How does a small protein grip a surface that mixes oily side chains, which favor burial, with charges and backbone groups that need polar partners? That is the problem posed by this cupin-like domain-containing protein from Burkholderia.

The target: MGRRDFSACTRLHRVFLHAFIGQVIGSKRFVLYRPDDAEYLYPGACFNMFQIARFDPFRPDLTKFPLAKRAKSIECELHPGELLILPAGWFHTVRGDGAVMSVNRFMREDAWAVLSTRSGLEARQG

The starting 65-residue minibinder: MIKFKIKENSPEEIKEALKELLEYAIENGIPAIIKGASKSLKVFSKPVNSVEDLIDFIEEILKEQ

Backbone model:
């Protein structure tokens, strides 16, 4: 895996690439939001396929961010040896316990779809 | 504000990374489990034993979008 990620706490954010997050050291708890909820999370400007949302689900301020009441979160724990597939455009934020490390890889939406569509059975084998 | 540079990976780079993760789990005696988010607000979670299983499950997760 390419990027090693030691972050135990992140801002709520998304990338416009499919994310493959492999957990290696420690465990991380993810809070996720689907892309359809983006407008409720007060997203900022996009930079290099990356976007930070101003709403913080770990310290929610519904007076400042009232639309966030309409956003629907899901939670997921990621333990060593586990892989999280996060489709392009999904928001996530992370809390880890002590020392943590994940390895992350990112792929364009059209690259996966082209591979799986064009070569169905053969793509599954490599 | 933090500047990010996100490196894109080809499907072949992803497949190789999946093989490495599976090998890591096997070498360390840990169950390899894949999880993925769905628009129906579910987290799919499945133990996997091969790269082919990983690819099948990833395809299912991505189709659920």
């Amino acid at each position: 895996m390419g990027r090693r990620d030691f972050s135990a706490c992140t801002r709520l954010h998304r990338v416009f690439l499919h994310a493959f997050i492999g957990q290696v050291i420690g465990s991380k708890r993810f809070v996720l939001y689907r892309p359809d909820d983006a407008e409720y999370l007060y997203p900022g400007a996009c930079f290099n396929m990356f976007q930070i949302a101003r709403f913080d689900p770990f310290r929610p301020d519904l007076t400042k961010f009232p639309l966030a009441k309409r956003a629907k979160s899901i939670e997921c724990e990621l333990h060593p040896g586990e892989l999280l597939i996060l489709p392009a455009g999904w928001f996530h934020t992370v809390r880890g316990d002590g020392a943590v490390m994940s390895v992350n890889r990112f792929m364009r939406e059209d690259a996966w779809a082209v591979l799986s569509t064009r070569s169905g059975l053969e793509a599954r084998q490599g | 504000m933090i500047k990010f540079k996100i490196k894109e990976n080809s499907p072949e780079e992803i497949k190789e990374a999946l093989k490495e993760l599976l090998e890591y789990a096997i070498e360390n005696g840990i169950p390899a489990i894949i999880k993925g988010a769905s628009k129906s607000l579910k987290v799919f979670s499945k133990p996997v034993n091969s790269v082919e299983d990983l690819i099948d499950f990833i395809e299912e997760i991505l189709k659920e979008q």

Every structure and binding effect here, however plausible, is computed rather than measured. Each candidate edits the best binder design so far and is compared with it.

Q: Do E8K, N9A and K42E make the binder bind better?

A: No, predicted binding falls sharply, and no reliable pose emerges. In the starting loop, E8 lies against the target's L17 and R108, while N9 hydrogen-bonds to its F106 backbone. Strand residue K42 hardly participates. Placing lysine near arginine, or removing asparagine's amide, could be responsible.

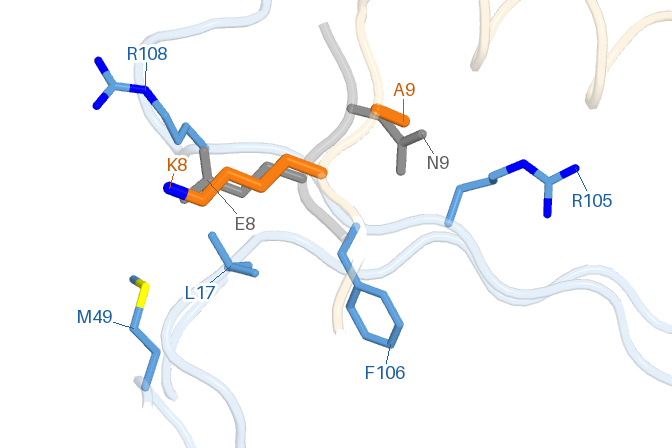
N9A and E8K near the target's F106 and R108, with old side chains gray, new ones orange and target residues blue. Dashes in these pictures mark polar contacts in a single prediction; only those that persist from model to model count as bonds in the text.

Q: Does the F4I, A37S variant lose or gain affinity?

A: It is predicted to lose a great deal, with no dependable pose. Originally, loop residue F4 meets the target's F50, and strand residue A37 meets its W90. Serine's hydroxyl may suit that aromatic neighbor poorly, but the edits cannot be separated.

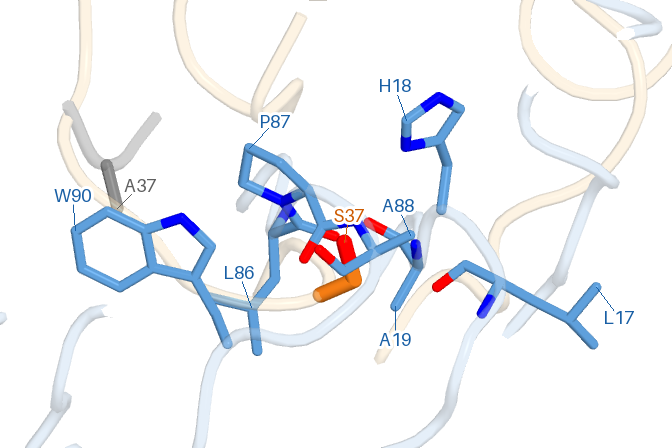
A37S, laid onto the earlier pose, near the target's P87 and W90.

Q: With F4N, I30L and E52D, would the binder hold on more firmly?

A: Yes, more firmly in the model, and all three are kept. N4 gives up the target's F50, but loop residue L30 now touches its G81 as well as P80. In the second helix, D52 forms a salt bridge with the target's R118 that E52 lacked. These gains may outweigh the lost ring.

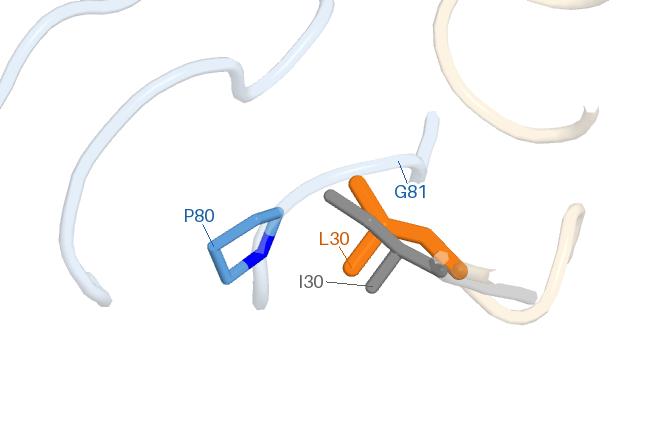
I30L beside the target's P80 and G81.

Q: Might S38K be expected to bind more poorly?

A: Yes, poorer binding is expected. Strand residue S38 only grazes the target's I74 and W90; lysine instead grazes its G81, in a different pose. Perhaps the long, charged side chain fits the original arrangement badly.

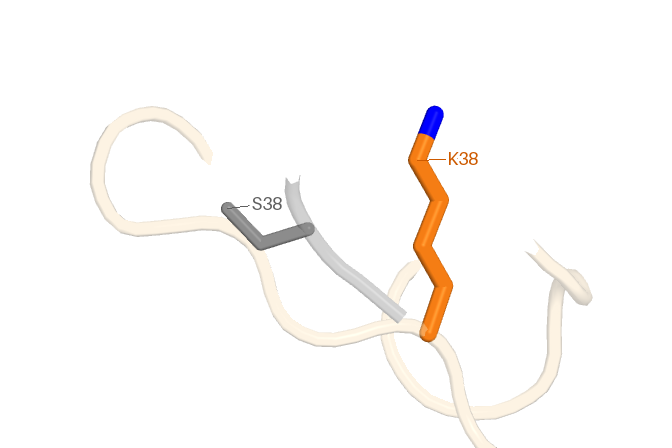
S38K, with the old binder laid onto the new pose and no target residue close enough to draw.

Q: What happens to binding with I14V, I33W and I34M?

A: It likely drops steeply, and the pose is uncertain. Before editing, I14 in the first helix rests on the target's F20, R105, M107 and L115. Strand residue I33 pairs with the target's L83 backbone, and I34 contacts its L83 and I85. Replacing these branched, strand-favoring residues may disturb that pairing.

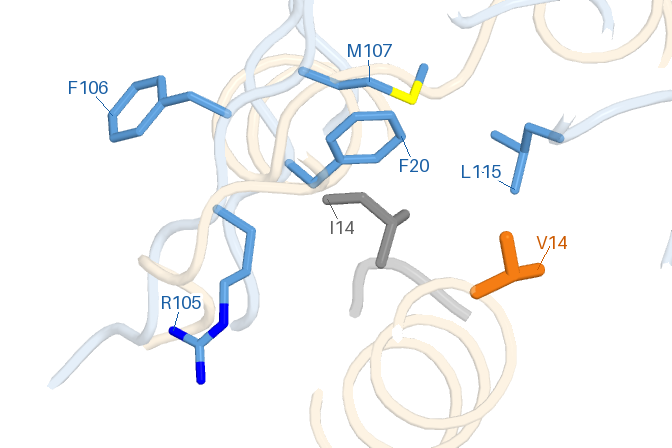
I14V, laid onto the earlier pose, near the target's F20 and M107.

Q: How does predicted affinity change with L18V and K35E?

A: It falls greatly, leaving no trustworthy pose. Helix residue L18 ordinarily touches the target's L83. Strand residue K35 forms a salt bridge with the target's E82 and hydrogen-bonds to its E77 backbone. Charge reversal plausibly turns attraction into repulsion, though the smaller valine may contribute.

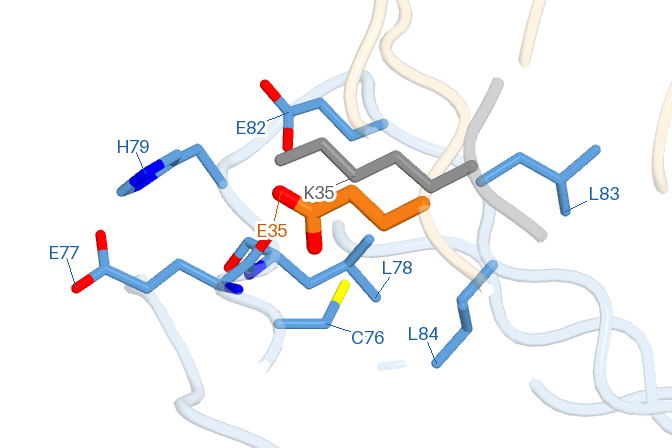
K35E, laid onto the earlier pose, near the target's E77 and E82.

Q: Do K7Y, L30V and E59F improve binding?

A: No, it is predicted to worsen. In the second helix, F59 adds the target's L115 to existing contacts with W112 and S116. But loop residue Y7 makes only glancing contact, and V30 hardly reaches the target's P80 and G81. That shortened reach may cost more than the ring earns.

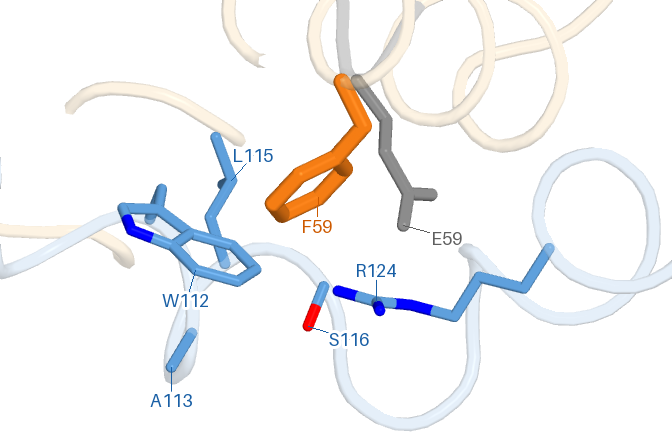
E59F near the target's W112, L115 and S116.

Q: Does the K3L, Y24V, K63L variant lose or gain affinity?

A: It loses predicted affinity. Loop position 3 shifts from the target's F47 to F50, and position 63 stays uninvolved. In the first helix, valine forfeits tyrosine's packing and hydrogen bond with the target's V24, the likeliest cost.

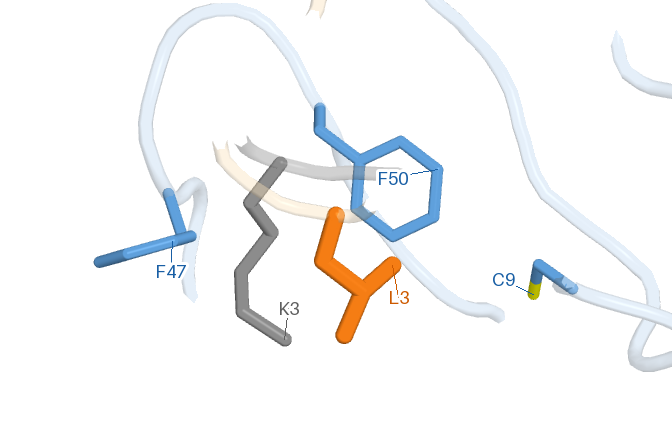
K3L near the target's F47 and F50.

Q: With I14V alone, would the binder hold on more firmly?

A: Yes, the model favors it, and it is kept. Valine retains the target's F20, M107 and L115 but releases R105. Meanwhile the binder's P11 gains the target's M107, and its A17 gains R105. Trimming one carbon may let the helix settle better. This also points to I33W or I34M behind the earlier collapse.

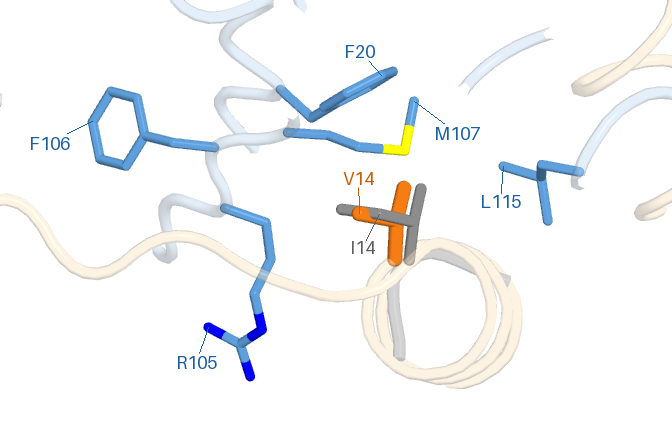
I14V near the target's F20, M107 and L115.

Q: Might L21Y with A37P be expected to bind more poorly?

A: No, it should bind better, and both edits carry forward. In the first helix, L21 touches the target's G22 and L83. Tyrosine also reaches its Q23, G81, E82 and V103, adding hydrogen bonds to target backbone. Proline, lacking an amide hydrogen, loses the backbone bond to the target's I85 but nestles against its L32, P87 and W90. Broader packing at either position could explain the gain.

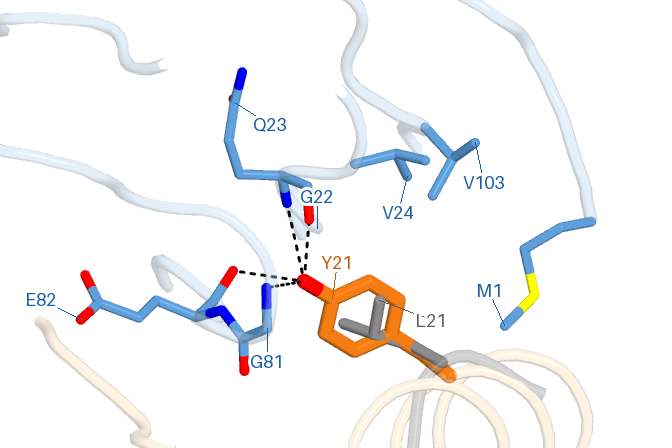
L21Y near the target's G22, Q23, G81 and E82.

Q: What happens to binding with I33V, S38H and V43H?

A: It likely goes far down. V33 preserves backbone pairing with the target's L83 but stops touching its E82, and neither strand histidine gains a firm contact. The binder's K3 and I6 also lose the target's F50, and Y21 loses its V103. The damage seems distributed, with no clear culprit.

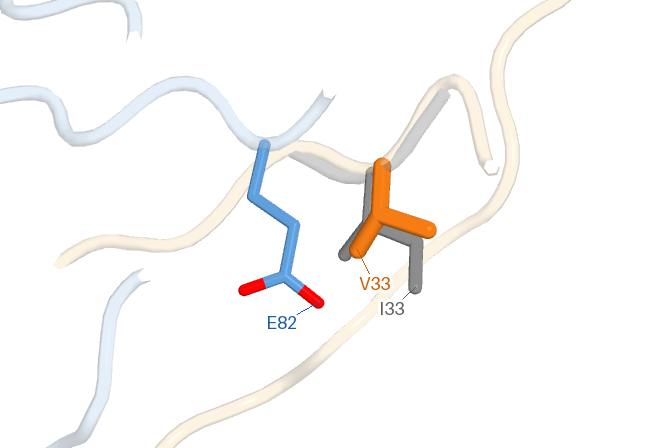
I33V beside the target's E82.

Q: How does predicted affinity change with I55L?

A: It holds about steady, so isoleucine stays. This second-helix position exchanges the target's L115 for W112, apparently one hydrophobic contact for a comparable one.

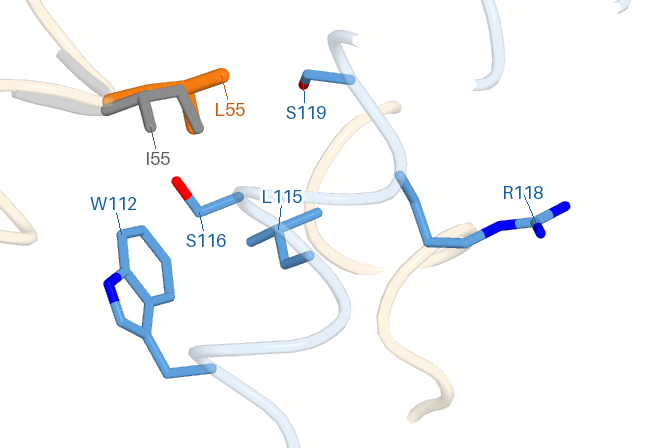
I55L near the target's W112 and L115.

Q: Do A25E and E59Q improve binding?

A: No, predicted binding is much weaker, with no credible pose. Helix residue A25 sits against the target's G81, possibly leaving little room for a charged glutamate. E59Q removes a charge beside the target's W112, and may matter too.

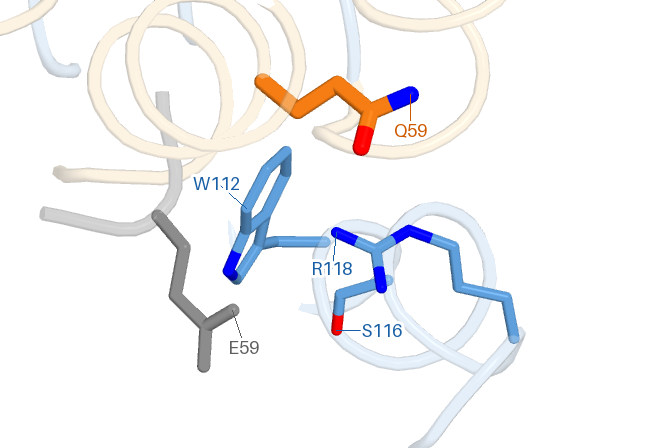
E59Q, laid onto the earlier pose, near the target's W112 and R118.

Q: Does the V14L, P31M variant lose or gain affinity?

A: The prediction is a loss. Leucine touches more of the target, adding R105, W112 and L115, yet the binder's L18 loses the target's L83 and Y21 loses its V103. Extra bulk may displace the helix, although replacing the peripheral loop proline could also hurt.

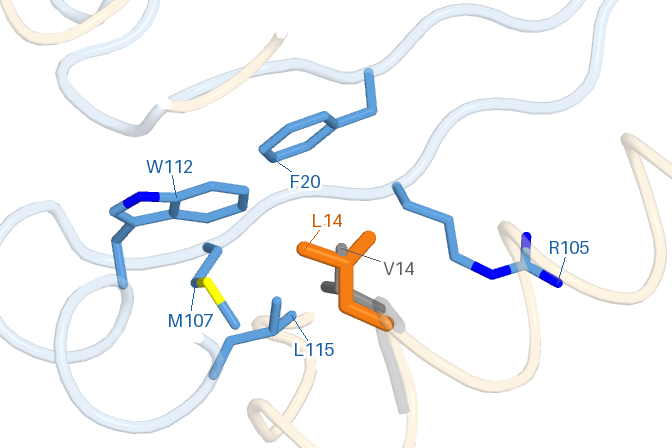
V14L near the target's F20, M107 and W112.

Q: With V14Q, I34K and K39Y, would the binder hold on more firmly?

A: No, far less firmly by prediction, and no pose is convincing. V14 faces the target's F20 and M107, and I34 its L83 and I85; burying polar groups there is probably costly. Loop residue K39 bonds to the target's R34 through backbone, so tyrosine's effect is less clear.

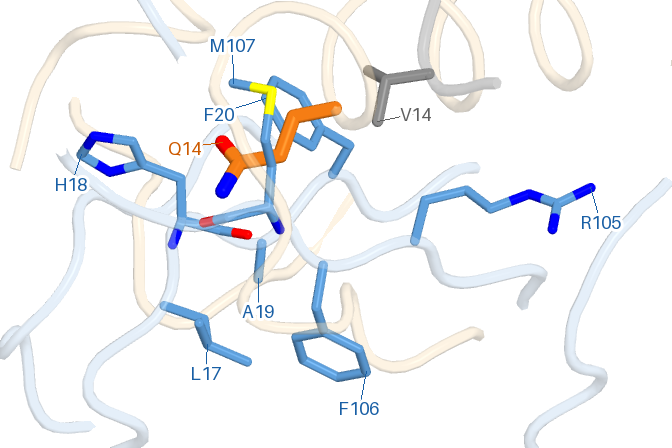
V14Q, laid onto the earlier pose, near the target's F20 and M107.

Q: Might I2M, K3W and Y21F be expected to bind more poorly?

A: No, binding should improve, and all three are kept. M2 remains uninvolved, while loop residue W3 covers the target's I52 as well as F50. F21 loses tyrosine's hydrogen bonds and the target's L83 and V103, but still covers its G22, Q23, G81 and E82. Tryptophan's broad face may supply the gain, and the hydroxyl appears dispensable here.

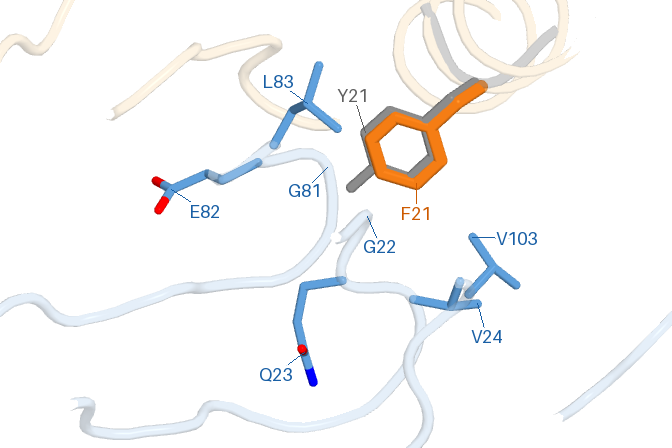
Y21F near the target's G22, Q23, G81 and E82.

This last candidate is the best overall, with a confidently modelled interface and far better predicted binding than the start. It carries I2M, K3W, F4N, I14V, L21F, I30L, A37P and E52D, although D52's salt bridge does not persist.

The final sequence: MMWNKIKENSPEEVKEALKEFLEYAIENGLPAIIKGPSKSLKVFSKPVNSVDDLIDFIEEILKEQ

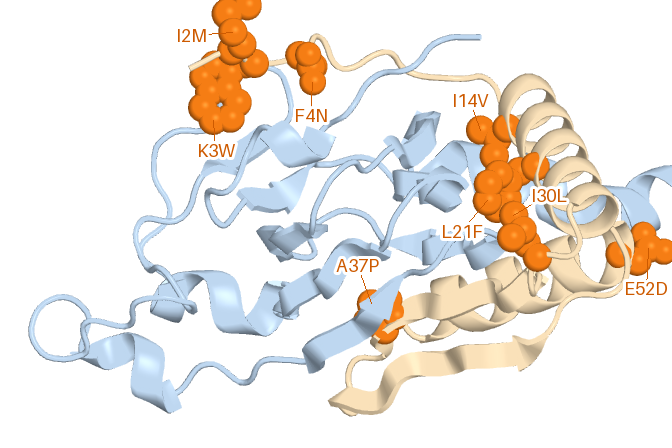
The final complex, with the target pale blue, the binder pale orange and side chains that differ from the start as orange spheres.

What, then, does this target want? The predictions favor a binder strand paired with its L83 and I85, with isoleucines at binder positions 33 and 34 and K35 facing the target's E82. They favor a compact hydrophobic residue at binder position 14, aromatics at 3, 21 and 24, leucine at 30 and proline at 37. The best design also retains N9 against the target's F106 backbone, and I58 and L62 against its W112.

The predictions discourage lysine at binder position 38 and, less certainly because those edits come in groups, bulk or polarity at 14, charge at 25 or 34, and charge reversal at 8 or 35.